Editing a minibinder against a pyridoxamine 5'-phosphate oxidase N-terminal domain-containing protein

The starting design is a 72-residue minibinder that rests two helices against its target, a pyridoxamine 5'-phosphate oxidase N-terminal domain-containing protein from Campylobacterales. All structures and binding outcomes here are computed, and none comes from a measurement.

Target sequence: MTQEILDFLDKNVTFLATKGTCGNPRVRPIKSALYKDEKLYFCTSNKKGMYKHMQNFSGVELSAFDGENMWIRIRGEVKFDSNLAIKEAMFEKYPSLERIYQTPQNPDFVVFYLEKVSIKIQDFKGRDEVLTLA

Starting binder sequence: GESEEIEEELEDLEDDMPDLYDMVVSLLEEAVPAGNSGDPDEMERALVQAYQYLQFFLDAAERYRAVKAAQQ

In silico complex, binder last:
């Protein structure tokens, strides 16, 4: 994972697509990217529809656009993780999680990472790159 | 069917609105240390992003009210 892509996710509105219960794609904003231990992590609540979607079908795709020129797509397979150190790192990067969940040990609070990651990077000036992560 | 799609839209809106609210608040909280340190680029980044998420929140709130009114 390159610093350019990590910065892009932190600076731009990002949407996560999941397979909904009816079989149609569902999309919502997400702002919880964290790269740690060679994995791209995100977080959510186990009370949300997207959690149910990802439990039923692990394939997801993120999309982000800078509003002008560059956009990325990140495809991967979700793996949920109970790693407390990652949950603590999420609270450190996103202090507002303390207001929402109070502690990293909150049973509603879940983290997940993506496996088989494929990143497509495109812009209006001919950039068209693909990066993969094991 | 149509009723399944309406129920999924309501679920999405009910999930999204608190998340969008939290994204706005979180970005405003990031702007505080940027202002304290006198970092104008970071102040602008945080405030512009907060504004973008606020626009999505207001749109979701309007759609939520419209769907609820139509159920009357």
């Amino acid at each position: 994972m390159t610093q350019e892509i990590l910065d892009f996710l932190d600076k731009n509105v990002t949407f996560l697509a999941t397979k909904g219960t009816c079989g149609n794609p569902r999309v919502r904003p997400i702002k919880s990217a964290l790269y740690k231990d060679e994995k791209l992590y995100f977080c959510t609540s186990n009370k949300k529809g997207m959690y149910k979607h990802m439990q039923n079908f692990s394939g997801v795709e993120l999309s982000a656009f800078d509003g002008e020129n560059m956009w990325i797509r990140i495809r991967g397979e979700v793996k949920f993780d109970s790693n407390l150190a990652i949950k603590e790192a999420m609270f450190e990067k996103y202090p507002s999680l303390e207001r929402i969940y109070q502690t990293p040990q909150n049973p509603d609070f879940v983290v997940f990472y993506l496996e088989k990651v494929s990143i497509k990077i495109q812009d209006f000036k001919g950039r068209d790159e693909v990066l993969t992560l094991a | 069917g149509e009723s399944e799609e309406i129920e999924e839209e309501l679920e999405d809106l009910e999930d999204d609105m608190p998340d969008l609210y939290d994204m706005v608040v979180s970005l405003l909280e990031e702007a505080v240390p940027a202002g304290n340190s006198g970092d104008p680029d970071e102040m602008e980044r945080a405030l512009v992003q907060a504004y973008q998420y606020l626009q999505f929140f207001l749109d979701a709130a309007e759609r939520y009210r419209a769907v609820k009114a139509a159920q009357q």

Helix 1 makes most of the contacts. Its acidic residues pair with the target's Arg26, Lys48, Lys52 and Arg99, while its nonpolar ones lie against the target's Pro29, Ile30 and Lys31. Helix 2 covers the target's Lys11, Val13 and Phe15. Each step edits the binder and is compared with the incumbent, the best design so far.

1. What does p.Tyr21Arg/p.Gln49Leu do? Tyr21 has no stable contact, while Gln49 hydrogen-bonds to the backbone of target Asp10 and Lys11. Predicted binding is essentially unchanged, so the starting design stays. Arg21 finds no partner, and Leu49 lies against target Lys11, Asn12 and Val13, perhaps making up in packing for the lost hydrogen bonds.

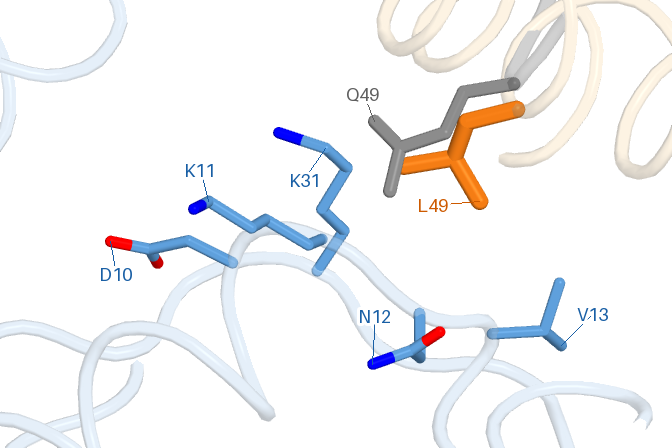
The p.Gln49Leu edit near target Lys11, Asn12 and Val13, with the old side chain gray, the new one orange and target residues blue. In every panel, a dashed line is a polar contact in that particular model; only those that persist from model to model count as bonds in the text.

2. How does p.Glu5Gln/p.Asp16Glu/p.Asp22Gly/p.Phe56Gly fare? Glu5 and Asp16 only graze the target, Asp22 pairs with target Arg99, and Phe56 covers target Val13 and Phe15. The predicted loss is large, and no reliable binding mode emerges. Two glycines remove interface side chains and may also loosen both helices.

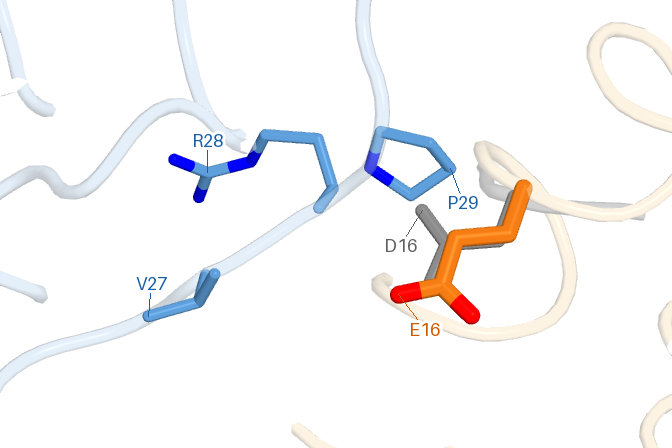
The p.Asp16Glu edit beside target Arg28 and Pro29.

3. What follows from p.Pro18Ala/p.Asp22Phe/p.Met23Ile/p.Glu29Asp? Pro18 has no regular partner, Asp22 and Glu29 pair with target Arg99, and Met23 lies on target Pro29, Ile30 and Lys31. Predicted binding is improved, and this design becomes the incumbent. Phe22 nestles among target Tyr94, Ser96, Leu97 and Ile100, and Ile23 meets target Val13 and Pro29. Asp29 keeps the salt bridge and adds a hydrogen bond to target Ser96. Covering a largely nonpolar patch with a ring plausibly helps, though no edit can be credited alone.

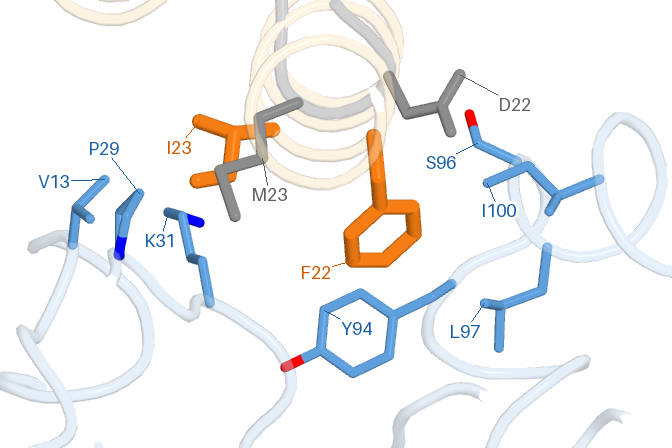
The p.Asp22Phe/p.Met23Ile edits with target Val13, Pro29, Tyr94, Leu97 and Ile100.

4. What about p.Ile23Gln/p.Glu30Asn? Ile23 sits on target Val13 and Pro29, and Glu30 now pairs with target Lys31. The predicted effect is negative. The binder shifts, Gln23 lies on target Lys31, Asn30 has no partner, and Phe22 leaves target Tyr94 and Ser96. Giving up both nonpolar packing and a charge pair probably unseats the helix.

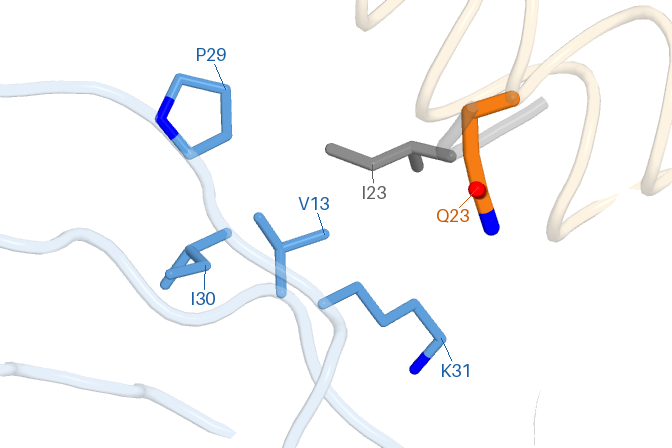
The p.Ile23Gln edit near target Val13, Pro29 and Lys31.

5. Where does p.Tyr21Ile/p.Asp29Leu/p.Gln49Trp/p.Tyr53Leu lead? In the incumbent, Tyr21 touches target Ile100, Asp29 bonds to target Ser96 and Arg99, Gln49 grazes target Lys11, and Tyr53 covers target Val13. The variant comes out behind in the prediction. Trp49 reaches target Asn12 and Val13, but the other three positions keep little or no contact. Leucine cannot make the polar bonds of Asp29, a likely part of the cost.

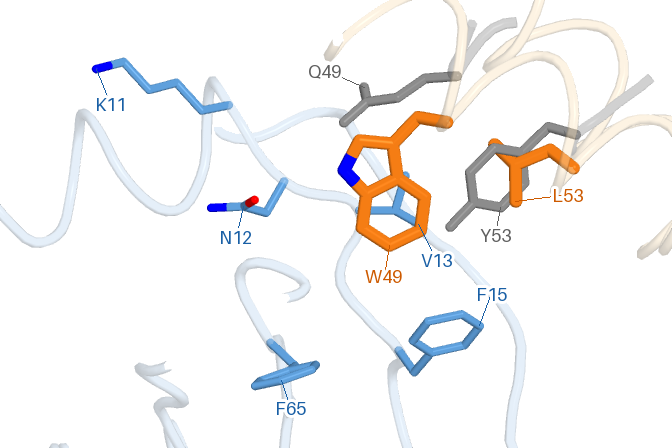
The p.Gln49Trp/p.Tyr53Leu edits around target Asn12, Val13 and Phe15.

6. How does p.Tyr21Phe/p.Ile23Thr compare? The old residues rest on target Ile100 and on target Val13 and Pro29, respectively. Predicted binding is reduced. The binder moves, Phe21 loses contact, and Thr23 merely brushes target Lys31. Threonine is branched like isoleucine, but may be too small and polar for this spot.

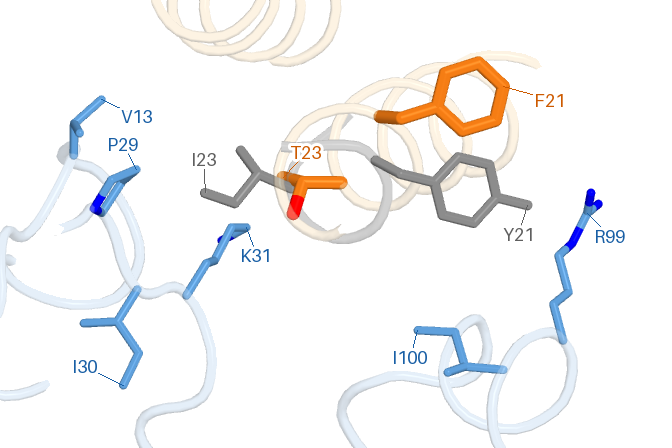
The p.Tyr21Phe/p.Ile23Thr edits with target Val13, Pro29, Lys31 and Ile100.

7. What happens with p.Asp19Ser/p.Leu20Gln? Asp19 forms a salt bridge with target Lys48, and Leu20 lightly touches target Pro29. Predicted binding is sharply reduced, and the binder cannot be placed with confidence. The missing charge may matter, as may losing a leucine that could support the binder's own fold.

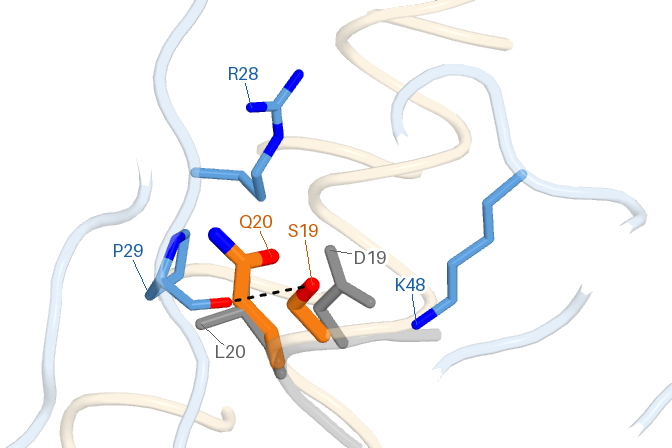
The p.Asp19Ser/p.Leu20Gln edits near target Pro29 and Lys48.

8. What is the effect of p.Asp15Asn/p.Gln49His? Asp15 lies against target Lys48 and hydrogen-bonds to the backbone of target Gly49, while Gln49 grazes target Lys11. The result is a large predicted loss, without a dependable pose. Asparagine keeps the shape of aspartate, which suggests the charge matters, although His49 may share the blame.

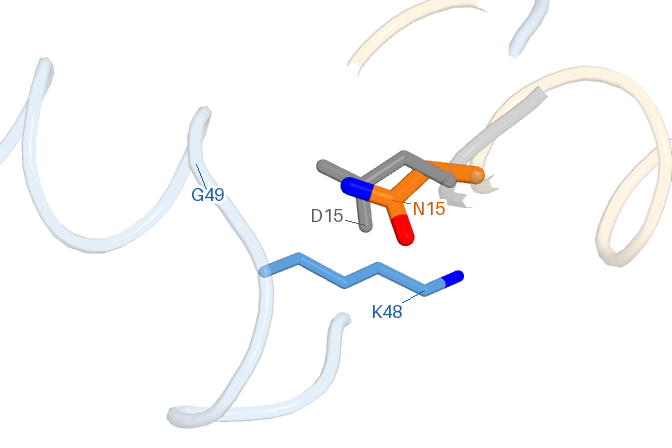
The p.Asp15Asn edit beside target Lys48 and Gly49.

9. And p.Asp15Ala/p.Tyr21Phe/p.Asp29Pro/p.Gln49Tyr? The old residues touch, in order, target Lys48 and Gly49, Ile100, Ser96 and Arg99, and Lys11. This variant falls far behind in the prediction, with no credible placement. Two acidic anchors go at once, and proline may disrupt helix 1.

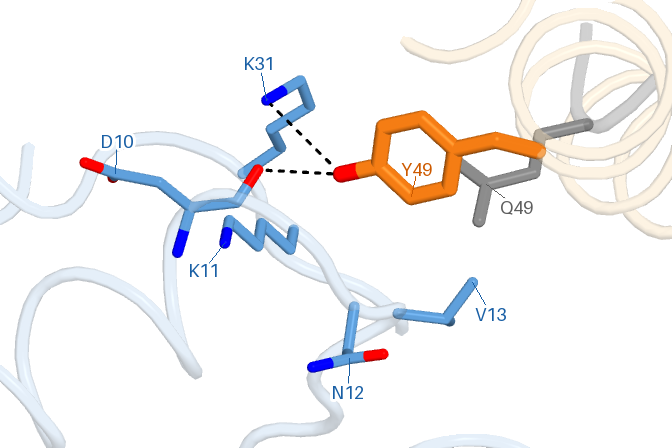
The p.Gln49Tyr edit near target Lys11, Asn12 and Val13.

10. What does p.Val25Leu/p.Tyr53Phe bring? Val25 rests on target Ser96, and Tyr53 on target Val13. It brings a predicted gain, and both edits pass into a new incumbent. Leu25 and Phe53 keep those partners, while Leu27 regains a starting contact with target Lys31. The contacts explain little, but leucine favors a helix more than valine does, and a ring without a hydroxyl may suit the nonpolar surface.

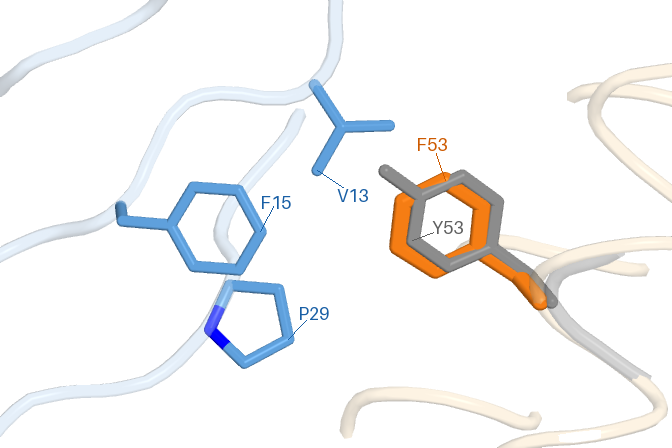
The p.Tyr53Phe edit with target Val13, Phe15 and Pro29.

11. How does p.Asp19Ala/p.Ile23Val/p.Leu25Pro/p.Leu27Asp turn out? Asp19 pairs with target Lys48, Ile23 covers target Val13 and Pro29, and the leucines touch target Ser96 and Lys31. The predicted effect is strongly negative, leaving the pose unresolved. A proline within the helix, a lost salt bridge and reduced packing could each contribute.

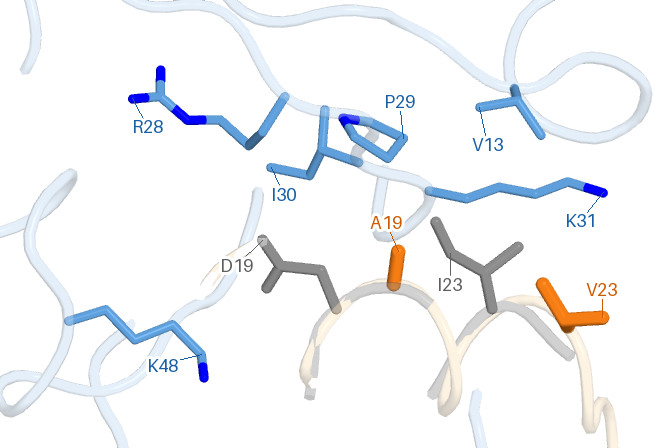
The p.Asp19Ala/p.Ile23Val edits near target Val13, Pro29 and Lys48.

12. What comes of p.Phe22Leu/p.Ile23Leu? Phe22 sits among target Tyr94, Ser96, Leu97 and Ile100, and Ile23 on target Val13 and Pro29. Predicted binding is greatly reduced. Leu22 misses target Tyr94 and Ile100, while Leu23 keeps the old partners and adds target Lys31. Both side chains remain nonpolar, so shape seems to count here too.

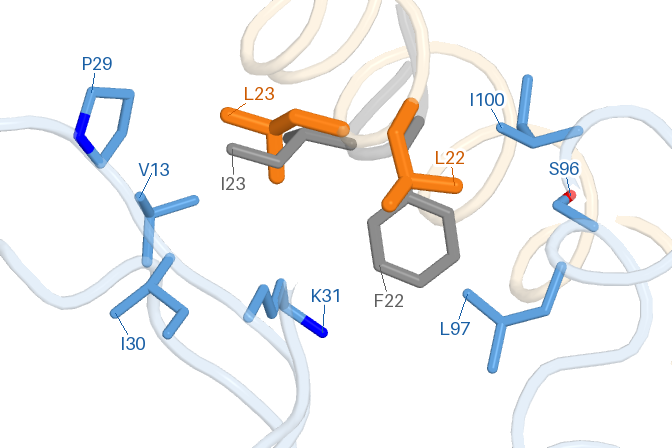
The p.Phe22Leu/p.Ile23Leu edits with target Val13, Pro29, Leu97 and Ile100.

13. How about p.Leu20Val/p.Phe22Met/p.Arg45Leu/p.Phe53Gln? Leu20 brushes target Pro29, Phe22 occupies the patch around target Leu97, Arg45 hydrogen-bonds to the backbone of target Lys11, and Phe53 covers target Val13. A large predicted loss follows, and the binder shifts. Met22 misses target Tyr94 and Leu97, and Leu45 makes no lasting contact. Gln53 still reaches target Val13, but removing two rings and a hydrogen bond probably loosens the fit.

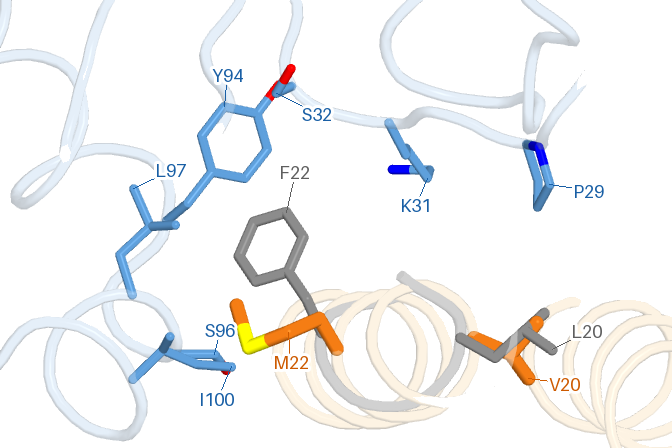
The p.Leu20Val/p.Phe22Met edits near target Pro29, Tyr94, Leu97 and Ile100.

14. What results from p.Asp15Met/p.Asp19Asn/p.Leu27Arg/p.Glu42Gln? Both aspartates engage target Lys48, Leu27 lies on target Lys31, and Glu42 has no steady partner. The design lands far behind in the prediction and has no trustworthy pose. Removing acids near one target lysine and placing arginine near another likely spoils the charge match.

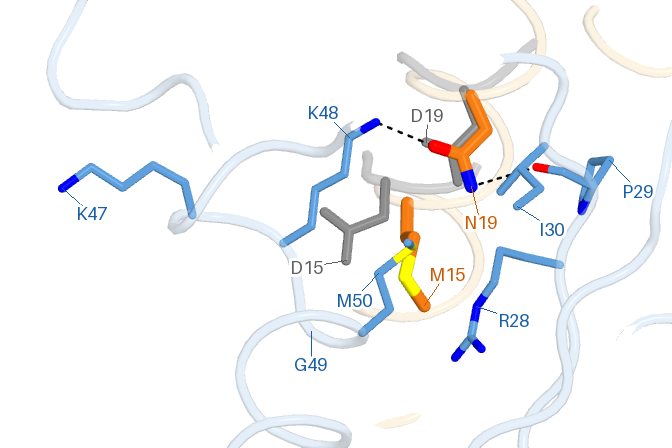
The p.Asp15Met/p.Asp19Asn edits around target Lys48 and Gly49.

15. What does p.Asp15Trp/p.Glu30Ser change? Asp15 holds target Lys48 and Gly49, and Glu30 pairs with target Lys31. The predicted effect is heavily negative. Trp15 lies along target Lys47 and Lys48 without the backbone hydrogen bond, Ser30 only skims target Lys31, and Phe22 loses part of its patch. Bulk apparently does not make up for the polar bonds.

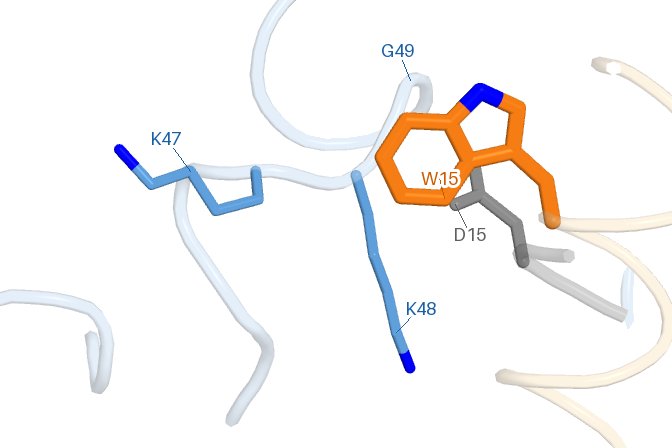
The p.Asp15Trp edit beside target Lys47, Lys48 and Gly49.

16. Where does p.Ala18Asp/p.Phe22Trp/p.Glu42Gln/p.Phe53Leu stand? Ala18 grazes target Lys48, Glu42 has no partner, and the phenylalanines cover the target's Leu97 patch and Val13. Predicted binding is much reduced. Asp18 gains no salt bridge, and Leu53 stays on target Val13. Trp22 trades target Ser96 for Ser32, while Ile23 and Leu25 each lose a contact, so the larger ring may displace its neighbors.

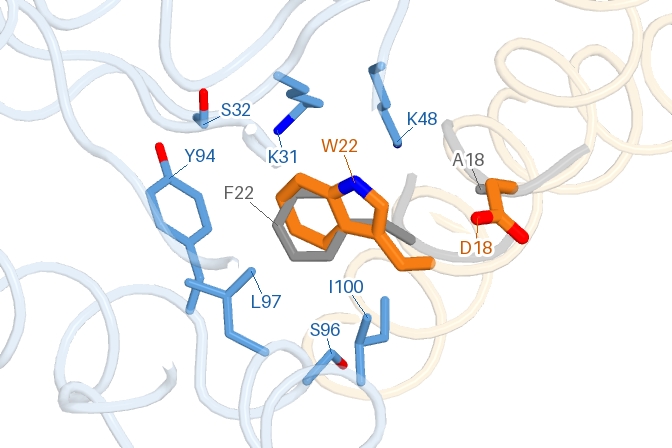
The p.Ala18Asp/p.Phe22Trp edits with target Ser32, Lys48, Tyr94 and Leu97.

17. How does p.Asp15Ala/p.Arg45Asp perform? The old residues hydrogen-bond to the backbone of target Gly49 and Lys11, respectively. The predicted loss is severe, and no convincing complex forms. Each helix probably gives up an anchor, since alanine's side chain cannot hydrogen-bond and aspartate cannot donate as arginine does.

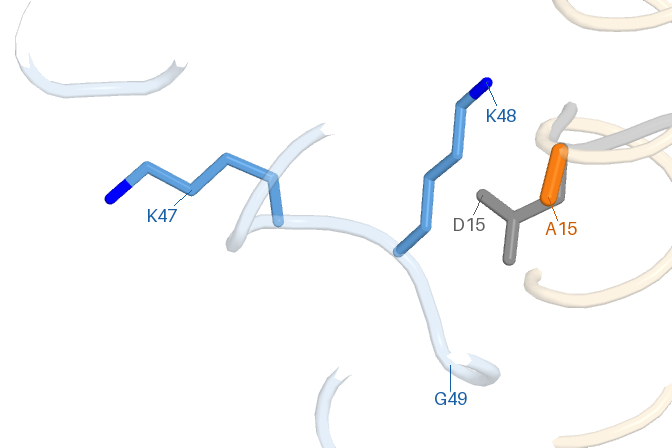
The p.Asp15Ala edit near target Lys48 and Gly49.

18. What follows p.Asp19Ser/p.Gln49Met? Asp19 pairs with target Lys48, and Gln49 now bonds to the backbone of target Lys11. Predicted binding is reduced. Ser19 hydrogen-bonds to target Lys48, a likely weaker link than the salt bridge, and Met49 only brushes target Lys11 and Val13. The same serine appears in step 7, hinting that p.Leu20Gln adds to the larger loss there.

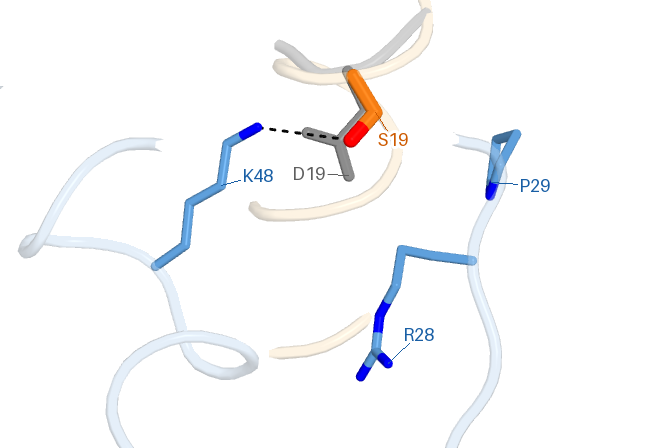
The p.Asp19Ser edit with target Arg28, Pro29 and Lys48.

19. What does p.Pro40Ala/p.Glu44Ala do? Both old residues sit in helix 2 without steady target contact. The variant comes out ahead in the prediction and becomes the incumbent. Neither alanine has a stable partner either, yet Arg45 now packs against target Lys11, Phe53 reaches target Phe15, and Asp29 adds a bond to the backbone of target Ser96. The effect seems indirect, perhaps because alanine steadies the helix.

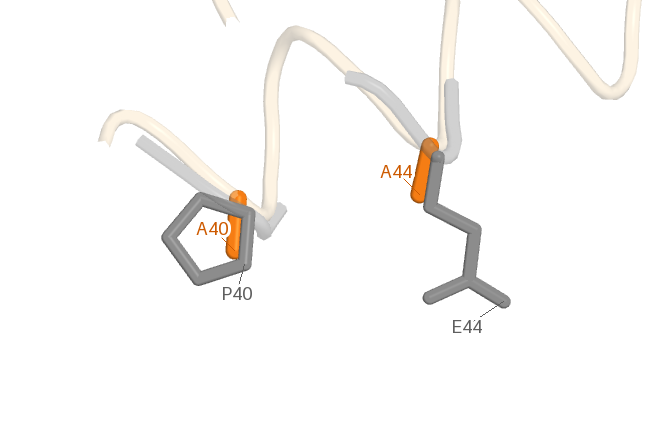
The p.Pro40Ala/p.Glu44Ala edits, with no target residue close enough to be drawn.

The best design overall carries the edits of steps 3, 10 and 19. Its modelled interface is confident, and its predicted binding is greatly improved over the start.

Final binder sequence: GESEEIEEELEDLEDDMADLYFIVLSLLDEAVPAGNSGDADEMARALVQAYQFLQFFLDAAERYRAVKAAQQ

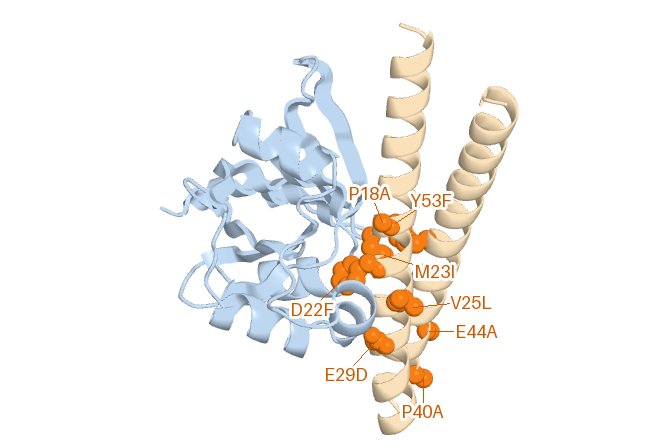
The final complex, with the target pale blue, the binder pale orange and the side chains that differ from the start as orange spheres.

For this target, the predictions favor a nonpolar center flanked by acids, though edits always come in groups and single-position preferences are inferences. The center is binder Phe22 against target Tyr94, Leu97 and Ile100, Ile23 against target Val13 and Pro29, and Phe53 against target Val13 and Phe15. Binder Tyr21, Leu25 and Leu27 add packing around it.

At the edges, the predictions favor binder Asp15 and Asp19 by target Lys48, Asp29 by target Ser96 and Arg99, and Glu30 by target Lys31. Binder Asp12 retains its salt bridge to target Arg26. Arg45 and Gln49 hydrogen-bond to the backbone of target Lys11, although leucine at 49 appears tolerable in the starting design.

The changes to avoid, by these predictions, are removing the acids at binder positions 15, 19, 29 and 30, replacing Phe22 with a smaller or larger side chain, making position 23 polar, and introducing glycine or proline into the helices. Helix-friendly alanine at 18, 40 and 44 accompanies predicted gains despite little or no target contact.